# Redesigning a minibinder against a B12-binding domain, one variant at a time

The target is the cobalamin B12-binding domain-containing protein from *Acinetobacter*.

Target sequence: MKAIVCTIPSDSHSWNLVFMSLFLQDHGYDVVNLGACTPISSILQEIYRNRPDLILVSTVNGHGYIEGVDIAKKLKNNNATKNIKLVIGGKVGVSGDENIKHLEVLVNSGFDGVFIENSTSDGLNEFILFLESISKEINVA

Starting binder, an 81-residue minibinder: SPKSKLKELLEDLTEEEFEEFLRIFRRGARKYKKMINDGASDEELIKLARKTIKELEVFFGDDPTPDQINTLFKIFIRQEQ

A model of the two together, with the target as the first chain:
């Protein structure tokens, strides 16, 4: 199974991308990490070069609820890319409680999963369950 | 191999920087394994993670969290068995 790990164009954090890349590799994915400040065009170029089973947008700068929507709209409005599993995780807003309010916006934009870290949520365990569900769909199909 | 996959993700490091990163990380992972086997508290494991983060700061422009480092220790120990 193949995954793209990327972030939003405004996010210069890199450790979250390395962490999520190693985490996905441990779950059996061949991972391409597109690096910090990912242009949306780079995501599209990598999709066309080597179509993934999963795209993970990992962002921690608090702008994910805006720039993540832009990514989802571009991918979900394109017949060549709209069926690729697309997820976002990390800190998508500037405060923990506001991350929950942004959940509906991100889901409505087309993300197949939204995994938010907060004081009462284990977003990583939810992501594990999501990865297991994708594995079942690919093996059955 | 786990080392070669990690090297691909850290291509921005020179070979010398990568080997130093790996030496620091492996030392932390071995101590983590011993502390788990000895029944260390969550607070003691966080202290190890923070020490490891300080040693790794030279390689990155941002810091991991203690939970991220401890998760990576678990992964690395499993893969090195």
């Amino acid at each position: 199974m193949k995954a793209i790990v990327c972030t939003i164009p405004s996010d210069s954090h890199s450790w979250n991308l390395v962490f999520m890349s190693l985490f996905l590799q441990d779950h059996g994915y061949d991972v391409v990490n597109l690096g910090a400040c990912t242009p949306i065009s780079s995501i599209l170029q990598e999709i066309y070069r080597n179509r993934p089973d999963l795209i993970l947008v990992s962002t921690v700068n608090g702008h994910g609820y805006i720039e993540g929507v832009d990514i989802a709209k571009k991918l979900k409005n394109n017949n060549a890319t709209k069926n690729i599993k697309l997820v976002i995780g990390g800190k998508v807003g500037v405060s923990g409680d506001e991350n929950i309010k942004h959940l509906e916006v991100l889901v409505n934009s087309g993300f197949d999963g939204v995994f938010i870290e907060n004081s009462t949520s284990d977003g990583l365990n939810e992501f594990i369950l999501f990865l297991e569900s994708i594995s079942k769909e690919i093996n059955v199909a | 191999s786990p080392k070669s996959k990690l090297k691909e993700l850290l291509e921005d490091l020179t070979e010398e920087e990568f080997e130093e990163f790996l030496r620091i990380f492996r030392r932390g992972a071995r101590k983590y394994k011993k502390m788990i086997n000895d029944g260390a508290s969550d607070e003691e494991l966080i202290k190890l993670a923070r020490k490891t983060i300080k040693e790794l700061e030279v390689f990155f422009g941002d810091d991991p969290t203690p939970d991220q480092i401890n998760t990576l220790f678990k992964i690395f120990i499993r893969q090195e068995q």

Structures and outcomes alike are computed, not measured: each substitution is judged by how a structure prediction model rates the resulting interface.

## The loop between helices 3 and 4

Q: The binder's D62 packs on the target's H13 and W15 and hydrogen-bonds to S14 and to the backbone of S14 and W15. Its neighbor D63 only grazes W15. What happens with D62E + D63E?

A: The variant is a far better predicted binder, and both substitutions carry forward. The work moves over by one residue: E62 has no steady contact, while E63 packs on H13 and W15 and hydrogen-bonds to the backbone of S14 and W15. Glutamate keeps the negative charge but is longer, which may help position 63 reach. The pair was tested together, so the credit is shared.

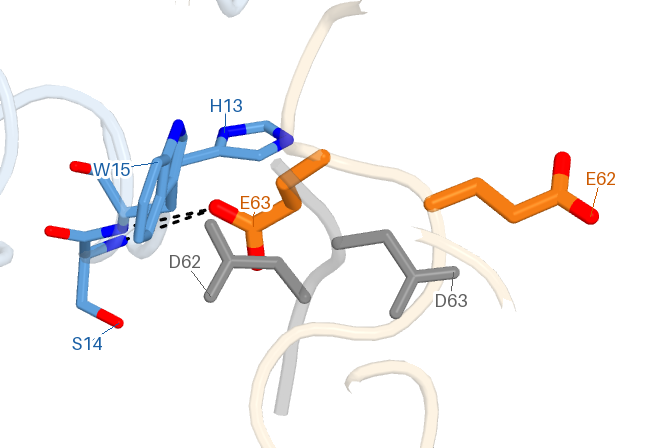
D62E + D63E beside the target's H13, S14 and W15, with old side chains gray, new ones orange and target residues blue. Each close-up shows one of several predicted models, with close polar atoms joined by dashes; some don't hold up in repeat predictions, and the text doesn't count them.

## Helices 3 and 4

Q: In the best design so far, neither F59 in helix 3 nor D67 at the start of helix 4 has a steady target contact. What does F59I + D67Y do?

A: It is favored by the calculation, and both changes are kept. I59 still touches nothing on the target, but Y67 now packs on L124. Trading a charged side chain for a large aromatic one plausibly suits that hydrophobic neighbor. Elsewhere, L9 gains V31 and a backbone hydrogen bond to N33 but gives up L22, so the gain can't be pinned on Y67 alone.

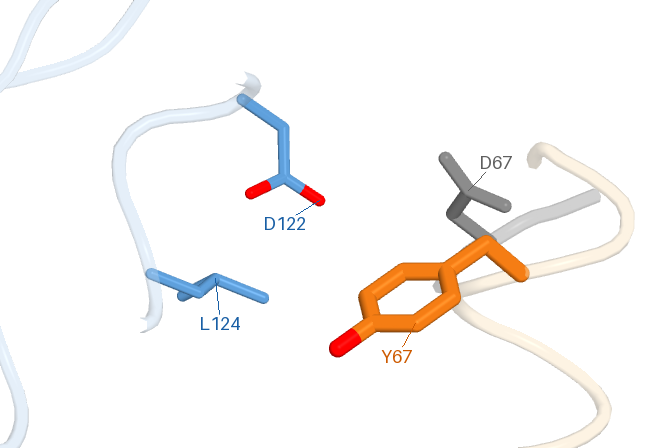
D67Y near the target's D122 and L124.

Q: F60 in helix 3 packs on the target's W15 and V18, and T71 in helix 4 packs on F19. How does F60L + T71M fare?

A: It is predicted to be strongly deleterious, so F60 and T71 stay. L60 keeps W15 but loses V18, while M71 still packs on F19. Leucine is smaller than phenylalanine and has no aromatic ring to set against the tryptophan, which may be part of the cost. The two effects can't be separated.

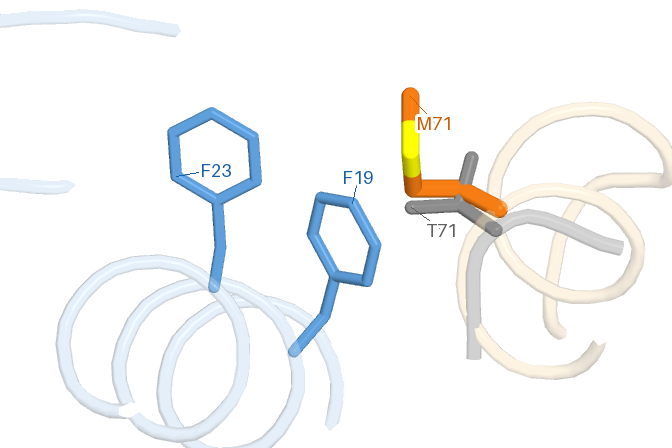
T71M near the target's F19 and F23.

## Hydrophobic side chains in helices 1 and 4, and the loop again

Q: L6 in helix 1 packs on the target's L22, and I75 in helix 4 packs on D26. Is L6F + I75V an improvement?

A: No, it is a far poorer predicted binder, and the best design so far is unchanged. The model can't place this variant with confidence, so there are no new contacts to read. Both replacements are still hydrophobic, so a change of size or shape is the likelier problem, but which position matters is unknown.

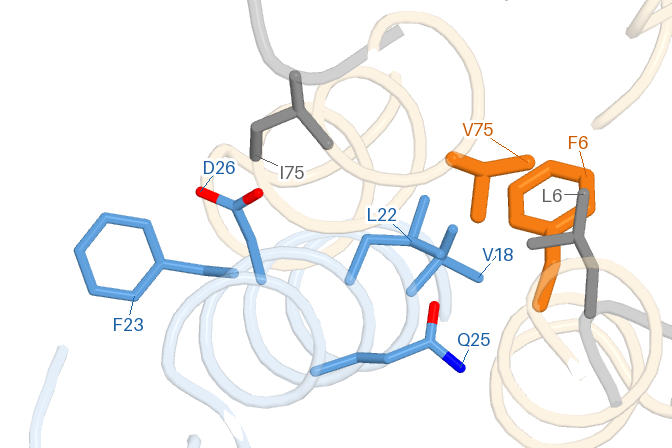
L6F + I75V, laid onto the earlier pose, near the target's V18, L22, F23, Q25 and D26.

Q: E63 packs on the target's H13 and W15 and hydrogen-bonds to the backbone of W15. P64 packs on W15, and I75 on D26. What follows from E63L + P64A + I75K?

A: The calculation strongly disfavors it, and none of the three is kept. No reliable pose emerges. Leucine can't replace glutamate's hydrogen bond, which is one likely loss, though the other two substitutions may contribute as much.

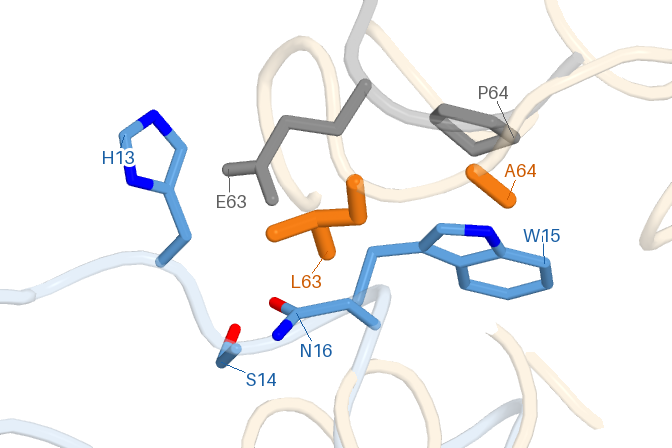
E63L + P64A, laid onto the earlier pose, near the target's H13, S14, W15 and N16.

## Helix 2

Q: The binder's F21 packs on the target's L22, while T52 in helix 3 has no steady contact. What does F21V + T52V do?

A: This variant is predicted to be much worse and is set aside. V21 loses its steady contact, V52 gains none, the pose shifts, and F60 no longer packs on V18. Valine is much smaller than phenylalanine, so lost bulk at position 21 is a reasonable suspect.

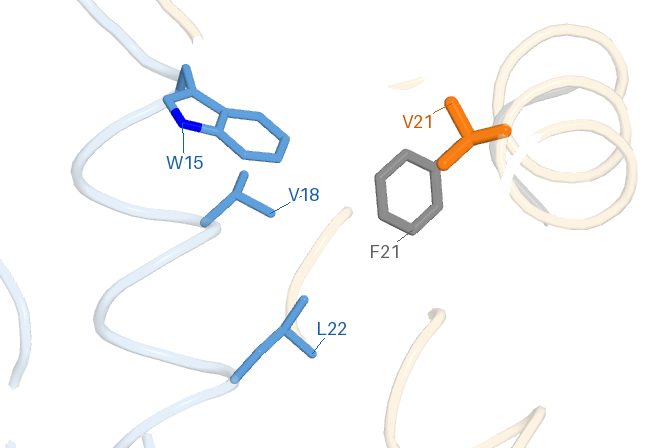
F21V near the target's W15, V18 and L22.

## Helix 1 beside L22 and N33

Q: L9 packs on the target's S21, Q25 and V31, and its backbone hydrogen-bonds to N33. What does L9Q do by itself?

A: It is a far poorer predicted binder, so L9 remains. With no confident pose to inspect, the cause is uncertain. Glutamine is polar where leucine is hydrophobic, which may weaken the packing near V31.

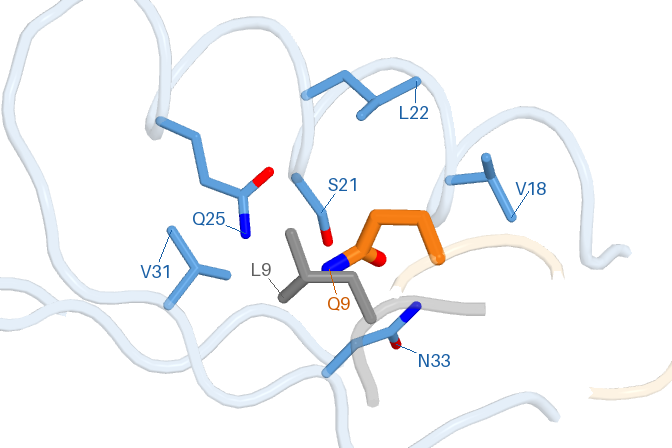
L9Q near the target's V18, S21, L22, Q25, V31 and N33.

Q: L6 packs on the target's L22. In helix 4, L72 packs on W15, F19 and L22, and R78 forms a salt bridge with D26. How does L6F + L72A + R78H score?

A: Strongly disfavored, and nothing carries over. The placement is again too uncertain to interpret. L72A strips most of a side chain that had touched three target residues, a likely cost, but the other two changes can't be cleared.

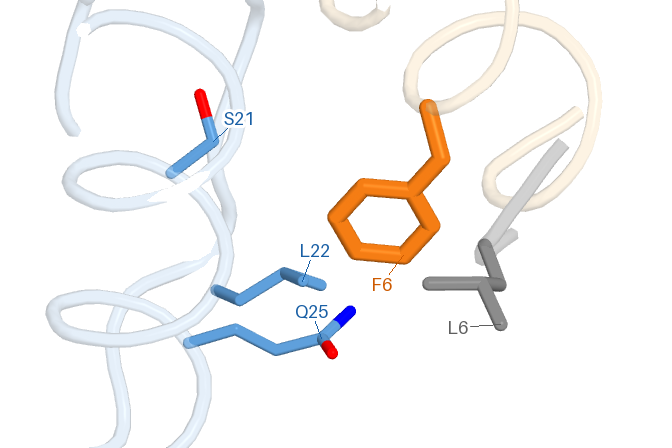
L6F, laid onto the earlier pose, near the target's S21, L22 and Q25.

## Loops facing A36 and W15

Q: D12, in the loop after helix 1, hydrogen-bonds to the backbone of the target's A36, and P64 packs on W15. What about D12E + P64V?

A: The prediction is much worse, and both original residues stay. The charge is kept at position 12 and a hydrophobic side chain at 64, yet the model finds no dependable pose. The contacts don't explain why.

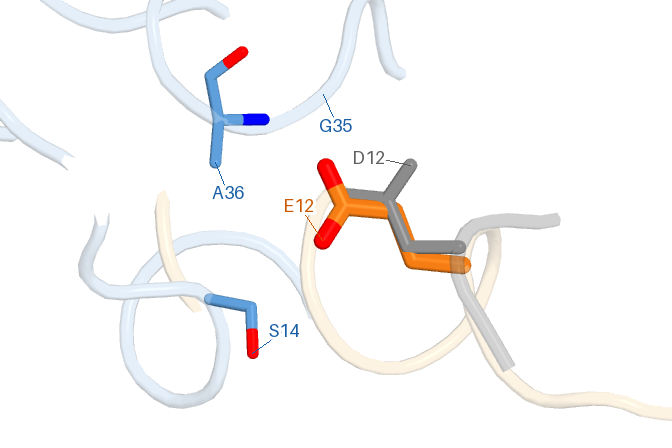
D12E, laid onto the earlier pose, near the target's S14, G35 and A36.

Q: L9Q returns, now with F60Y + P64M. L9 packs on the target's S21, Q25 and V31 with a backbone hydrogen bond to N33, F60 packs on W15 and V18, and P64 packs on W15. Do the three work together?

A: They do: the variant is a better predicted binder, and all three are carried forward. Q9 packs on V18, S21 and L22 and hydrogen-bonds to N33, a plausible match of two polar side chains. Y60 and M64 both keep W15, though Y60 loses V18. In the loop, E62 picks up H13 and the backbone of S14 as E63 lets go of H13 and the backbone of W15. Since L9Q alone fared badly, its value appears to depend on its companions.

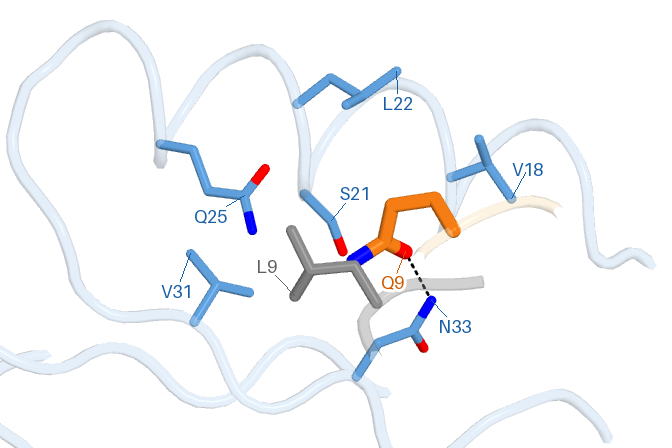
L9Q near the target's V18, S21, L22, Q25, V31 and N33.

## Helix 2 and the start of helix 4

Q: F21 and M64 now both pack on the target's W15, and R78 holds its salt bridge with D26. What does F21L + M64L + R78K do?

A: It is predicted to be strongly deleterious, and the best design so far stands. No trustworthy pose is available. Lysine keeps the positive charge at 78, so the loss of an aromatic ring facing W15 is one possible reason, though not an isolated one.

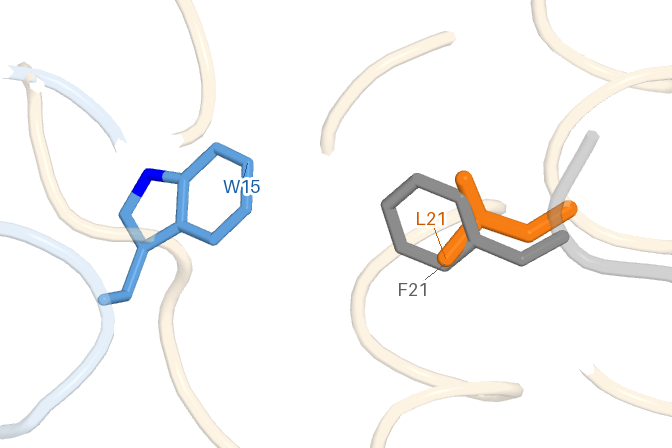
F21L, laid onto the earlier pose, near the target's W15.

Q: K34 in helix 2 has no steady contact with the target. Does K34R change anything?

A: It is predicted to be neutral, and K34 is retained. R34 doesn't touch the target either, although Y67 regains L124 in this model. A positive charge replacing a positive charge away from the interface would be expected to matter little.

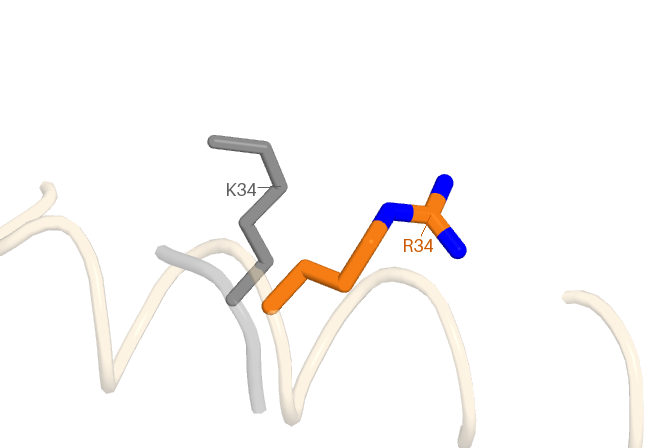
K34R, with no target residue close enough to be drawn.

Q: T65, in the loop just before helix 4, also lacks a steady target contact. What does T65Q do?

A: It is predicted to be beneficial, and Q65 is carried forward. As the only substitution, it can take the credit. Q65 itself comes only lightly against K91 and E117, while its neighbor Y67 now packs on F19, E117 and L124. Glutamine's longer polar side chain may suit the charged residues nearby.

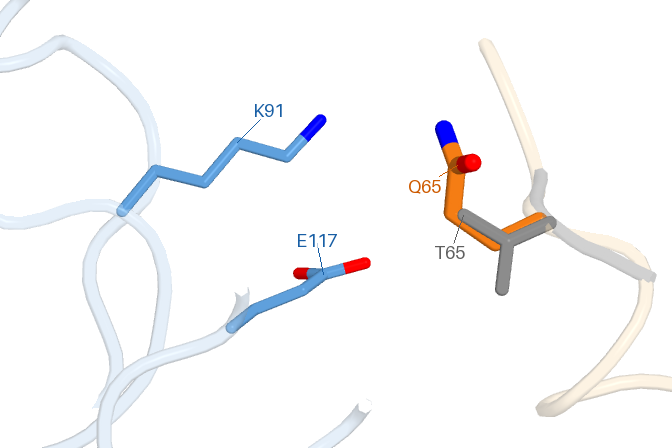
T65Q near the target's K91 and E117.

## Helices 1 and 4 together

Q: Q9 packs on the target's V18, S21 and L22 and hydrogen-bonds to N33. L72 packs on W15, F19 and L22, and I75 on F23 and D26. How does Q9N + L72M + I75W compare?

A: It is a poorer predicted binder, and none of it is kept. N9 packs only on L22 and hydrogen-bonds to Q25 instead of N33. M72 keeps all three contacts. W75 trades F23 for L22, and Q79 loses its hydrogen bond to D26. Asparagine's shorter side chain may explain the reduced contact at position 9, but not necessarily the whole result.

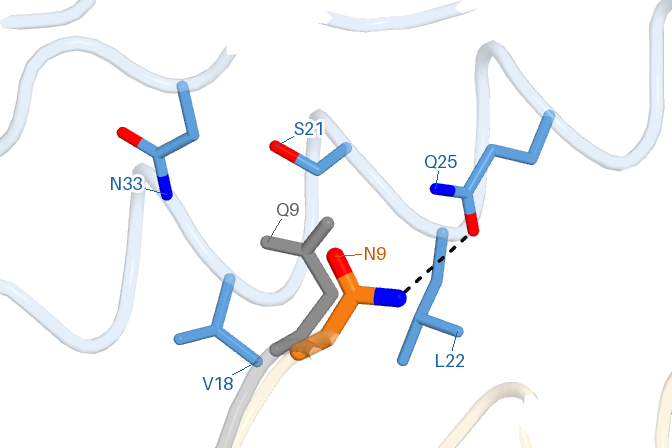
Q9N near the target's V18, S21, L22, Q25 and N33.

Q: Q9 has the same contacts as before, and I69 in helix 4 packs on the target's W15. What happens with Q9R + I69R?

A: The variant is strongly disfavored by the calculation, so both residues revert. Its pose is too unsure to yield contacts. Putting a charge at 69, where a hydrophobic side chain had packed on tryptophan, is a likely penalty, but R9 may add its own.

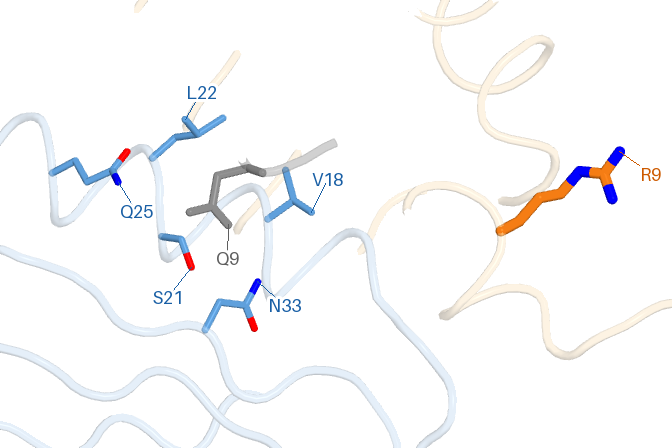
Q9R, laid onto the earlier pose, near the target's V18, S21, L22, Q25 and N33.

Q: L10 in helix 1 packs on the target's V18. Q68 in helix 4 packs on F19 and hydrogen-bonds to W15. Is L10F + Q68M better?

A: The prediction is worse, and L10 and Q68 remain. F10 adds L22 to its V18 contact, and M68 keeps F19 but loses the hydrogen bond to W15, which methionine's side chain is poorly suited to replace. Q9 also loses V18 and its hydrogen bond to N33, so the cause may be spread across both helices.

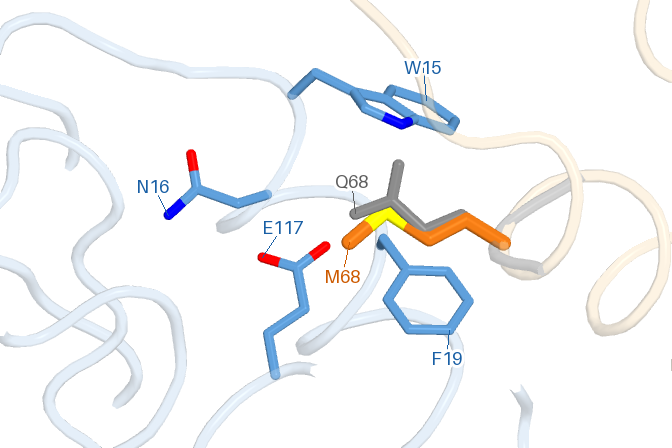
Q68M near the target's W15, N16, F19 and E117.

Q: Q9 reaches V18, S21, L22 and N33 on the target, while Y60 and M64 pack on W15. What does Q9M + Y60H + M64A do?

A: It is a far poorer predicted binder and is dropped. M9 keeps S21 and L22 but loses V18 and the hydrogen bond to N33. H60 makes only slight contact with S14 and W15, while A64 still packs on W15. Less side chain against the tryptophan is a plausible contributor.

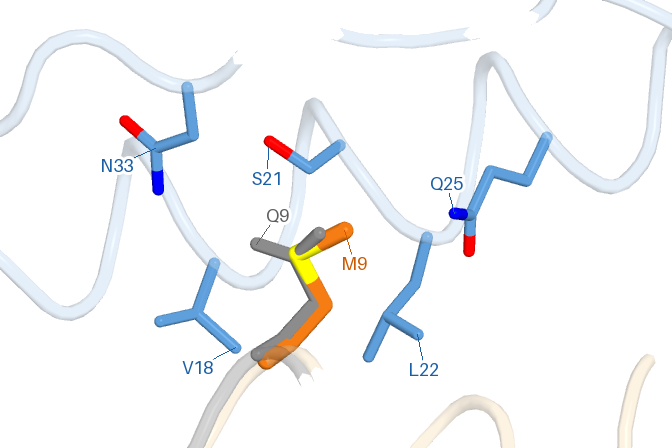
Q9M near the target's V18, S21, L22, Q25 and N33.

Q: Q68 packs on the target's F19 and hydrogen-bonds to W15, and T71 packs on F19 and F23. How does Q68I + T71K fare?

A: Much worse, by the calculation, and neither is adopted. The model offers no confident arrangement. T71K would set a charge beside two phenylalanines, a probable cost, while Q68I gives up a side chain able to hydrogen-bond.

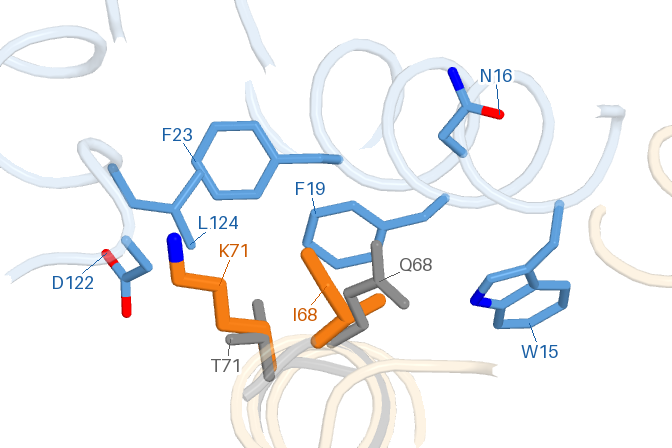
Q68I + T71K, laid onto the earlier pose, near the target's W15, N16, F19, F23, D122 and L124.

## The final design and what this target wants

The overall best is the variant that added T65Q. It carries F59I + D62E + D63E + D67Y + L9Q + F60Y + P64M + T65Q and is a far better predicted binder than the start.

Final binder sequence: SPKSKLKEQLEDLTEEEFEEFLRIFRRGARKYKKMINDGASDEELIKLARKTIKELEVIYGEEMQPYQINTLFKIFIRQEQ

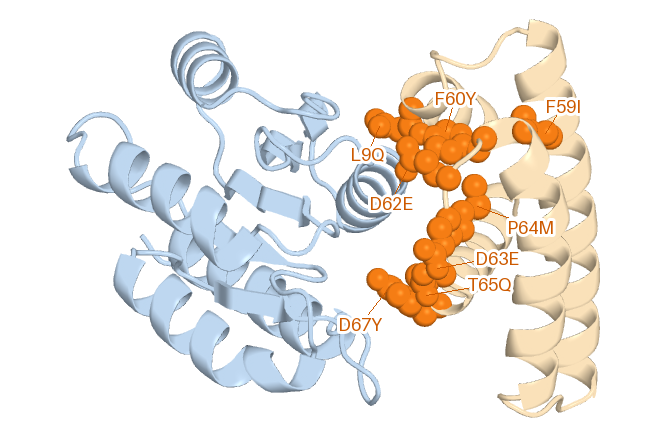
The whole final complex, target pale blue and binder pale orange, with the side chains that differ from the start as orange spheres.

The predictions favor a binder built around the target's W15. F21, Y60, M64, I69 and L72 pack on it, and Q68 adds a hydrogen bond. Position 60 does well with phenylalanine or tyrosine; the variants with leucine or histidine there scored far worse, as did both that shrank F21. Those changes always had company, so the preference for large aromatics is likely rather than proven.

Beside W15, the predictions favor glutamates at 62 and 63. In the final model, E62 packs on H13, S14 and W15 and hydrogen-bonds to the backbone of S14 and W15.

Position 9 favors glutamine, which reaches N33 while packing on V18, S21 and L22, but only in the right setting: alone, in an earlier design, it was harmful. Along helix 4, the predictions favor Y67 over F19 and L124, T71 on F19 and F23, L72 across W15, F19 and L22, and I75 on F23 and D26. R78 and Q79 suit the acidic D26. Q65 is the one helpful change tested by itself.

What to avoid, on this evidence, is charge at 69 or 71, where the target offers aromatic rings, and trimming the side chains that fill the W15 surface. These warnings come from combined substitutions, so testing each singly would be the natural next step.